Minibinder against a phosphopantetheine-binding protein from Streptomycetaceae

The target is a phosphopantetheine-binding protein from Streptomycetaceae, and the chain used here may be one domain of it. Proteins of this family carry their phosphopantetheine arm on a conserved serine. The binder is a 94-residue helical minibinder. All structures and binding outcomes on this page were computed with a structure prediction model, and none was measured.

Target sequence: MSSSSAEENTLRALFAEVLELEPESVGLDDDFFNLGGHSQSAIQLVVRIRSRLGVKLSVGDVFAEPTASGLATRLTRAPKASPSIRRLPRGETTT

Starting design: SREEMEDLMMDLIEELAGMFKAMLDAGVDVKAIANTLEGMFSTLINALARDYGEDKEDVLQLLKEDFIEYLKEVGLFTEEEIEIVREVFKKLEQ

Backbone model:
Amino acid sequence: MSSSSAEENTLRALFAEVLELEPESVGLDDDFFNLGGHSQSAIQLVVRIRSRLGVKLSVGDVFAEPTASGLATRLTRAPKASPSIRRLPRGETTT
Amino acid sequence: SREEMEDLMMDLIEELAGMFKAMLDAGVDVKAIANTLEGMFSTLINALARDYGEDKEDVLQLLKEDFIEYLKEVGLFTEEEIEIVREVFKKLEQ
């Protein structure tokens, strides 16, 4: 396992926390929703990822890639939650 | 921090408003839409309060104010549709 194994284990642990499972029972390719997740628990997961890791993921990201391995790959490529000026209109930004 | 929570809240407001719009456009029954929103808002309020150490009632009021303001600003919703959301928040406040 090269660069993403720490993220994969972190996500397995977060899946387990949100779903109230043992971390060891969450496989890398187990589907969050097959493990008992649903729309509301996906909200919980996104909040926990942001609060613990500072990474911007969406609820839609969880639906699209609902495994620890899939989300870990997205964490590696996703921008960090950088400070942005909340008071500026975001729709007018050209970046 | 409170600022971090507010930033996340706005990102999720945008997603939840999009889901609300999708349900409306699909012709989903109004009672089903309201029940879905109630569950999503309740879960979001509890998760934000818990993970950021904020007062649950404060999070509820902030979410209500920001969500409704967002719906008005994007200009994609009728007043009748916005009223659905107000009724959901009234129920959560009980």

In the predicted complex, the starting design laid its first two helices against the target. On helix 1, binder Asp7 and Asp11 formed salt bridges with target Arg50, and Leu8 packed on target Val47 and Arg50. Further along, binder Glu15 packed on target Ser58 and Val59, and its side chain hydrogen-bonded to the backbone of Val59 and Gly60. On helix 2, binder Met40, Thr43 and Leu44 met target Ile43, with Thr43 also touching Gln40 and Gln44. Binder Ala47 and Leu48 covered target Val47. Binder Asp51 formed a salt bridge with target Arg48 and a hydrogen bond with target Ser51, which binder Tyr52 also packed against. One pairing looked awkward: binder Arg50 sat close to target Arg48, like charge near like. Helix 3 made no steady contact.

1. The first variant combined D11M, E15D and Y52R. Following these mutations, the modelled binder–target complex showed severely impaired binding, and the starting design remained the best design so far. Asp11 had paired with target Arg50, Glu15 had held the Ser58 to Gly60 stretch, and Tyr52 had packed on target Ser51. The model gave no reliable placement for the variant, so none of the replacements could be assigned contacts. D11M removed a negative charge that faced an arginine, which may have contributed, but the three effects cannot be separated.

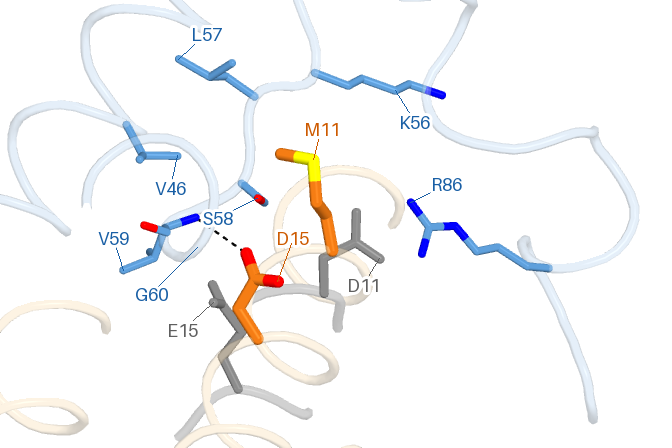
Close-up of E15D and D11M, with the old side chains in gray, the new ones in orange and target residues Lys56, Ser58, Val59 and Gly60 among those in blue. Only one of the repeated predictions is pictured each time, with dashes for its possible hydrogen bonds; the discussion ignores those that don't recur across predictions.

2. The next variant carried E6L, D11Y, M19Q and L44E. Per the model, this set probably impaired recognition of the target, and by a wide margin, so it was dropped. Glu6 and Met19, both on helix 1, had made no steady contact. Asp11 had its salt bridge with target Arg50, and Leu44 on helix 2 had packed on target Ile43. The new pose was too uncertain to read. One likely contributor is L44E, which put a charge where an oily side chain had met an oily residue.

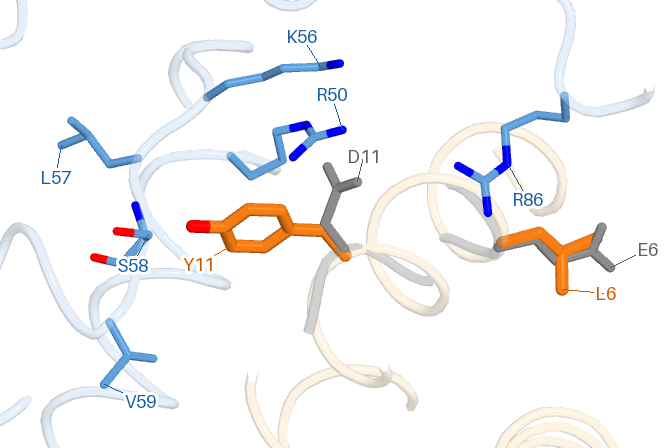
Close-up of D11Y and E6L, with the variant laid onto the earlier design's pose and target residues Arg50, Lys56, Ser58 and Val59 among those drawn.

3. L16R, L44A and L48D were introduced together. Their predicted effect on target engagement was a large reduction relative to the best design so far, which stayed as it was. Leu16 had only grazed target Ile43, while Leu44 packed on Ile43 and Leu48 on target Val47. No dependable pose came back. All three mutations took oily bulk away from this greasy patch and two added charge, which probably weakened the packing, though no single one can be blamed.

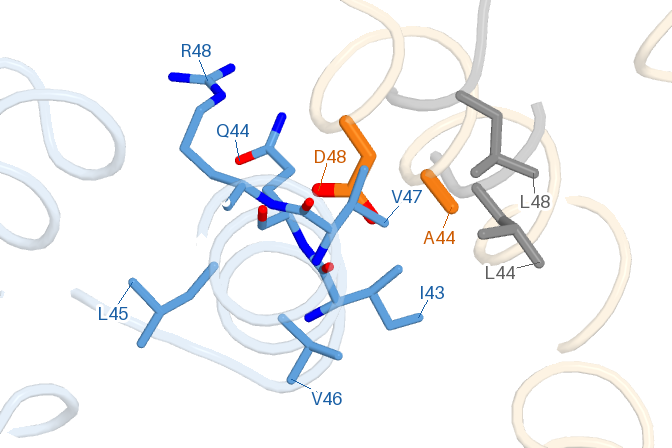
Close-up of L48D and L44A, with the variant laid onto the earlier design's pose and target residues Ile43 and Val47 among those drawn.

4. This variant joined E15D, L44K, D51E and Y52M. Its predicted grip on the target was far looser than before, and it was not kept. The four original residues had contacted, in turn, target Ser58 to Gly60, Ile43, the Val47, Arg48 and Ser51 group, and Ser51. The model could not settle on a binding pose. E15D and D51E both kept their negative charge, so if either did harm, side-chain length is the likelier cause. The set does not show which mutation mattered most.

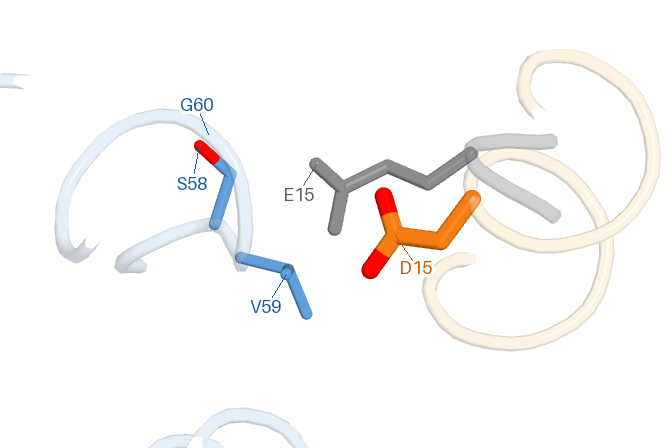
Close-up of E15D, with the variant laid onto the earlier design's pose and target residues Ser58, Val59 and Gly60 drawn.

5. Y52L was tested alone. Set against the best design so far, it was predicted to be far worse. Tyr52, near the end of helix 2, had packed on target Ser51, whereas Leu52 made only slight contact there. Neighbors suffered too: binder Asp51 lost its hydrogen bond and its packing with target Ser51, and Glu15 lost its hydrogen bond to the backbone of Gly60. Leucine is smaller than tyrosine and has no hydroxyl, so it probably filled this edge of the interface poorly.

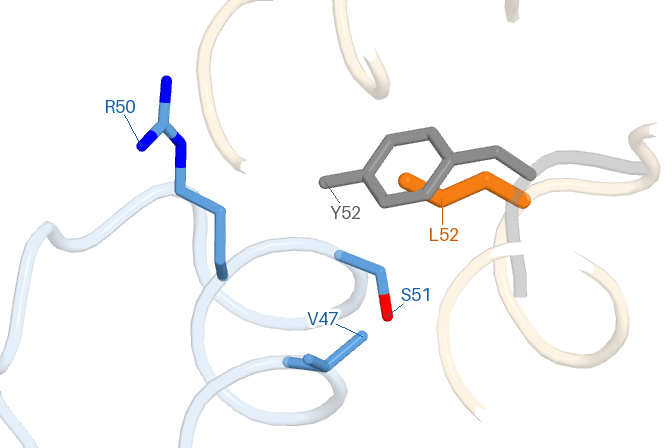
Close-up of Y52L, with target residues Val47, Arg50 and Ser51 drawn.

6. L44F was also a single mutation. Following it, the modelled complex showed severely impaired binding, and Leu44 was retained. Leu44 had packed on target Ile43 from the middle of helix 2. Phenylalanine is oily as well, yet the model found no convincing pose. Loss of oily character therefore cannot be the reason. The larger, flat ring may simply have been too big for the space.

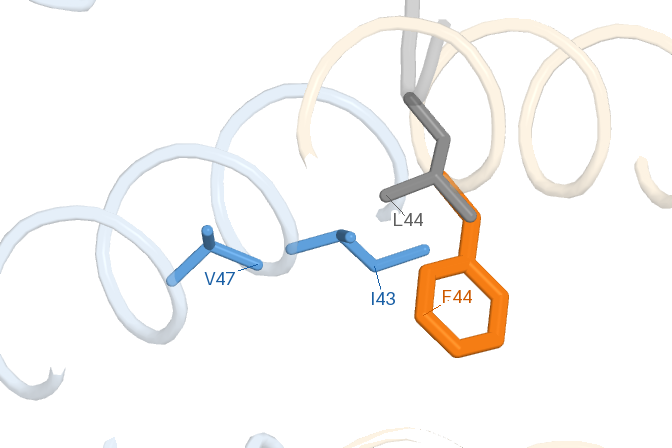
Close-up of L44F, with target residues Ile43 and Val47 drawn.

7. D11L changed one residue on helix 1. Per the model, it probably impaired recognition of the target, and strongly, so Asp11 stayed. Asp11 had formed a salt bridge with target Arg50. Leucine is of moderate size but carries no charge, and the predicted pose was no longer trustworthy. The likely reason is the lost pairing with arginine, and here no other mutation clouds the result.

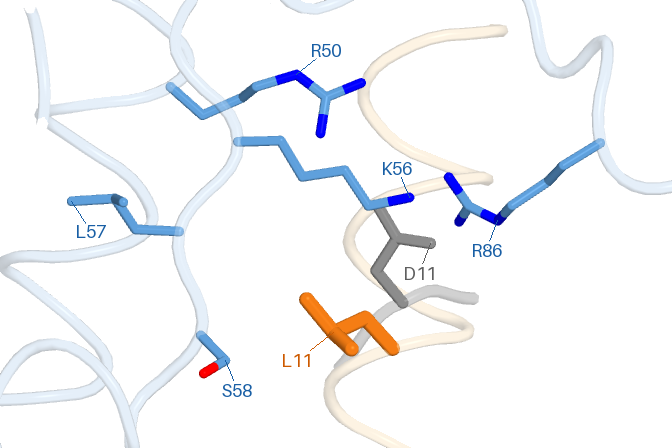
Close-up of D11L, with target residues Arg50, Lys56 and Ser58 among those drawn.

8. E6D, D11E, E15Q and M19G were combined. Their predicted effect on target engagement was a plain reduction relative to the best design so far, and the set was discarded. Positions 6 and 19 had no steady contact before or after. Glu11 kept the salt bridge with target Arg50 and added one with Lys56. Gln15 still packed on target Ser58 and hydrogen-bonded to the backbone of Val59, but it lost its packing on Val59 and its bond to Gly60. The weaker hold at position 15 may explain the result, although the mutations were not tested apart.

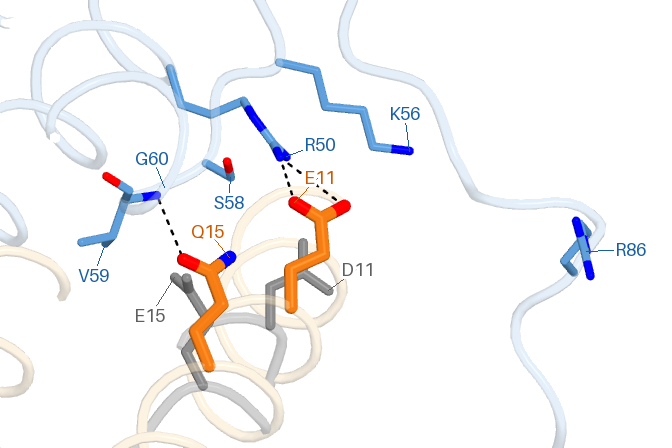
Close-up of E15Q and D11E, with target residues Arg50, Lys56, Ser58, Val59 and Gly60 among those drawn.

9. D7S altered the start of helix 1. The variant's predicted grip on the target was about as tight as before, so the best design so far was left unchanged. Asp7 had formed a salt bridge with target Arg50. Ser7 gave that up for light touches on target Arg50 and Ser82. A small polar side chain seems to have been tolerated here, perhaps because Asp11 still paired with the same arginine.

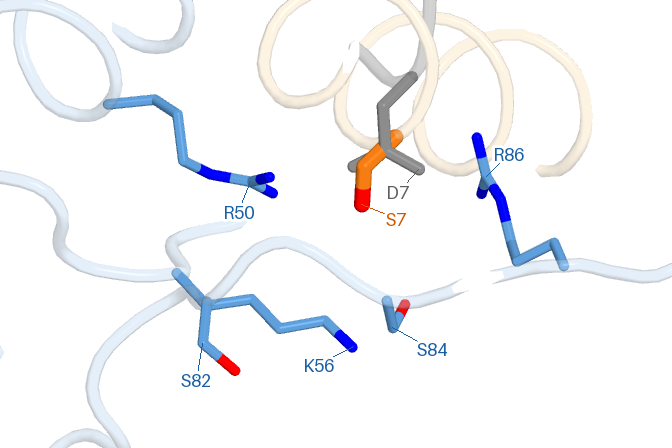
Close-up of D7S, with target residues Arg50, Lys56 and Ser82 among those drawn.

10. M10D, T43A and D66N were made together. Compared with the best design so far, this variant was predicted to be better, and all three mutations were carried forward. Positions 10, on helix 1, and 66, on helix 3, made no steady contact before or after. On helix 2, Thr43 had packed on target Gln40, Ile43 and Gln44, while Ala43 kept only Gln40. The interface thus lost contacts while the prediction improved, so the contacts do not explain the gain, and it cannot be assigned to one mutation.

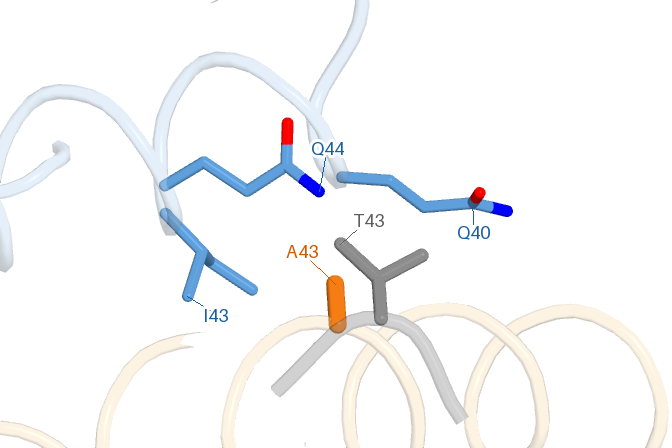
Close-up of T43A, with target residues Gln40, Ile43 and Gln44 drawn.

11. E65R was added alone to that improved design. Following it, the modelled complex showed essentially unchanged binding, and the mutation was not adopted. Position 65 lies on helix 3, and neither Glu65 nor Arg65 made steady contact with the target. Even a full reversal of charge made little difference, which fits a site outside the interface.

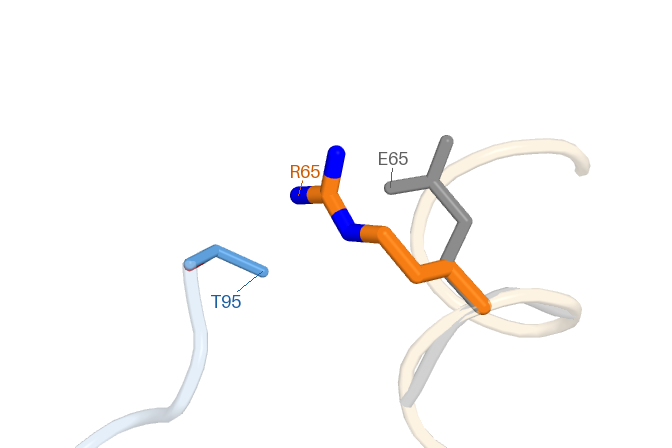
Close-up of E65R, with the old binder laid onto the new pose and target residue Thr95 drawn.

12. D7L returned to the start of helix 1. Per the model, it probably impaired recognition of the target, and Asp7 was kept. The salt bridge with target Arg50 disappeared, and Leu7 found no steady contact in its place. Losing that bridge is not a sufficient explanation, since D7S lost it too at little cost. An oily side chain probably suits this charged, polar surroundings less well than a small polar one.

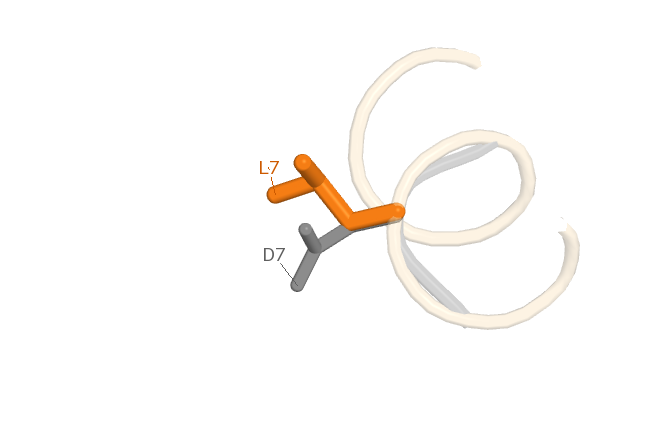
Close-up of D7L, with the old binder laid onto the new pose and no target residue close enough to be drawn.

13. E4M was a single mutation near the beginning of helix 1. Its predicted effect on target engagement was an improvement relative to the best design so far, and Met4 was carried forward. Neither Glu4 nor Met4 had a steady target contact in this comparison. The contacts therefore give no reason for the gain.

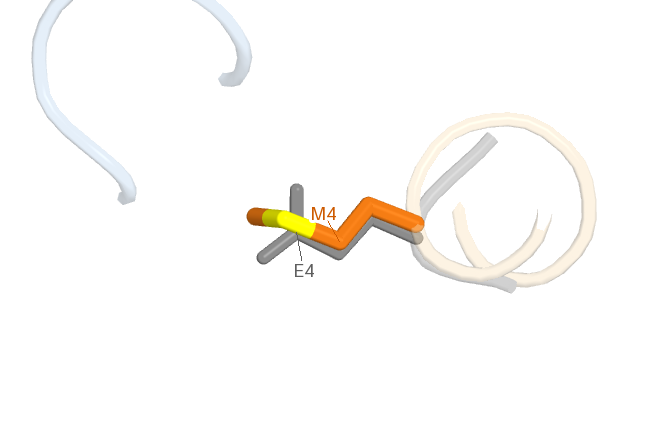
Close-up of E4M, with no target residue close enough to be drawn.

14. L8E, E15D and D51N were combined. The variant's predicted grip on the target was far looser than before, and none of the three was kept. Leu8 had packed on target Val47 and Arg50, Glu15 had held Ser58 to Gly60, and Asp51 had paired with target Arg48 and bonded to Ser51. No credible pose emerged. D51N removed the charge that faced Arg48, a plausible contributor, but the set leaves the causes tangled.

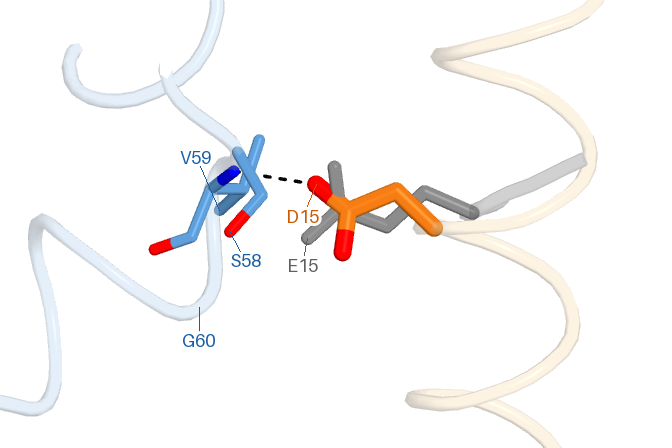
Close-up of E15D, with target residues Ser58, Val59 and Gly60 drawn.

15. E15L, L16Y, G39E and D51P were introduced as a group. Against the best design so far, the variant was predicted to be far worse, and it was set aside. Glu15 and Asp51 had been major polar contacts, while Leu16 and Gly39 had only brushed target Ile43 and Gln40. The pose could not be trusted. Proline tends to disrupt helices, so D51P may have disturbed helix 2 as well as losing the salt bridge with Arg48, but the group does not isolate it.

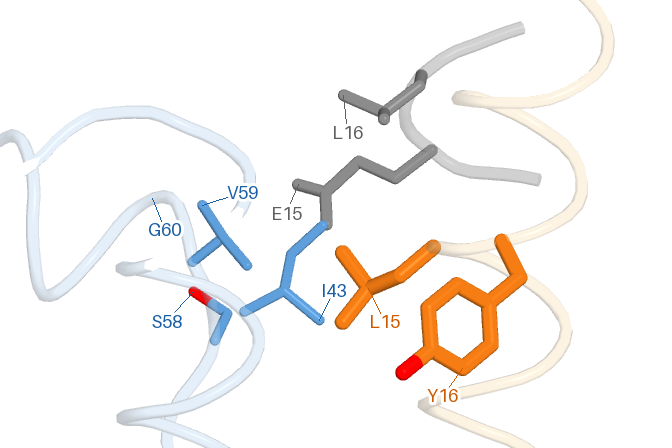
Close-up of E15L and L16Y, with target residues Ile43, Ser58, Val59 and Gly60 drawn.

16. E6L, L8A, M40W and E65R were made together. Following them, the modelled complex showed improved binding, and all four were carried forward. Positions 6 and 65 remained without steady contact. Ala8 kept its packing on target Arg50 but lost Val47. Trp40 kept target Ile43 and gained both packing and a hydrogen bond with Ser39. Binder Leu16 and Ala43 now packed on Ile43 too, while Asp51 lost its contacts with Ser51. The broad aromatic ring of Trp40 probably helped cover this patch, though the gain belongs to the set.

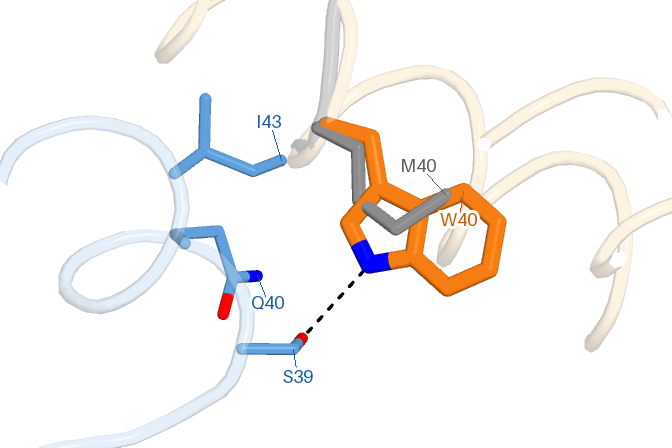
Close-up of M40W, with the old binder laid onto the new pose and target residues Ser39, Gln40 and Ile43 drawn.

17. L6K, E14A and Y70R were combined. Per the model, they probably left recognition of the target about the same, and they were not adopted. Positions 6 and 14 lie on helix 1 and position 70 on helix 3, and none made steady contact before or after. Changes in charge and size at these places had little net effect, as might be expected away from the interface.

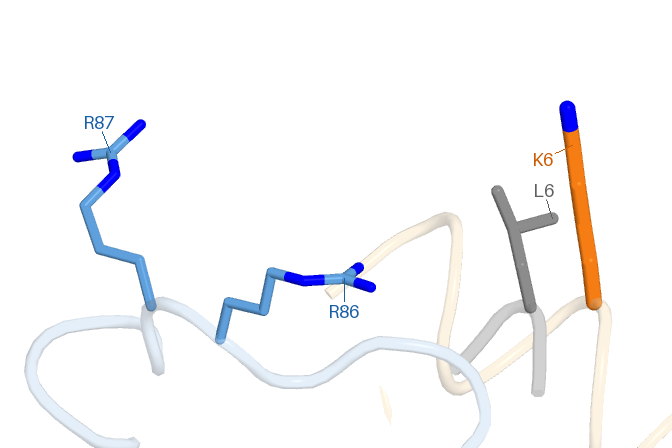
Close-up of L6K, with target residues Arg86 and Arg87 drawn.

The best design overall was therefore the one from variant 16, carrying E4M, E6L, L8A, M10D, M40W, T43A, E65R and D66N. It was predicted to bind far better than the starting design, with a confidently modelled interface. In that final model, Met4 packed on target Ala81 and Pro83.

Final design: SREMMLDAMDDLIEELAGMFKAMLDAGVDVKAIANTLEGWFSALINALARDYGEDKEDVLQLLKRNFIEYLKEVGLFTEEEIEIVREVFKKLEQ

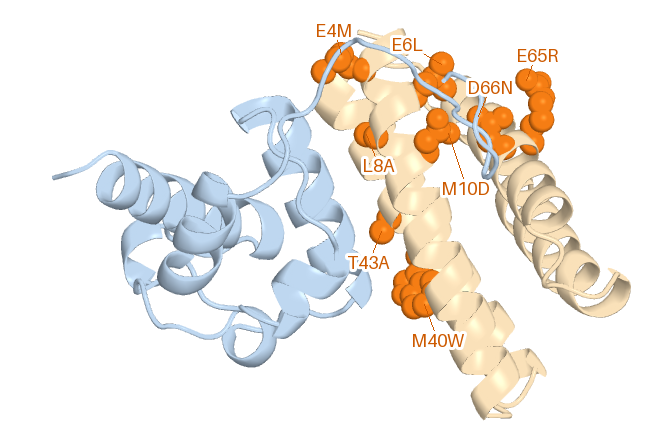
The whole final complex, with the target in pale blue, the binder in pale orange and the side chains that differ from the starting design as orange spheres.

What this target wants, as far as the predictions show, is an oily center with acids placed to meet its basic residues. On helix 1, they favor an acid at position 11 facing target Arg50. Leucine there was strongly unfavorable on its own, while glutamate kept the pairing but was tested only within a weaker set. Position 7 is more forgiving: aspartate and serine ranked about level, and leucine did worse. Glutamate is the safest choice at position 15, because every set that replaced it lost ground, though no mutation there was tested alone.

On helix 2, leucine is favored at position 44 against target Ile43, and even phenylalanine was poorly accepted. Leucine at 48 and aspartate at 51, facing Val47 and Arg48, are also worth keeping, with the caution that their replacements came only in groups. Tyrosine at 52 is favored beside Ser51, since leucine alone cost a great deal. Tryptophan at 40 and alanine at 8 and 43 arrived in improved sets, so their separate value is unproven. Methionine at 4 helped by itself.

The predictions advise against charge in the oily patch around Ile43 and Val47, and against removing the acids that face Arg48 and Arg50. Position 65, off the interface, tolerated a charge reversal and is a freer place for change. Binder Arg50, close to target Arg48, was never varied, so its effect remains an open question.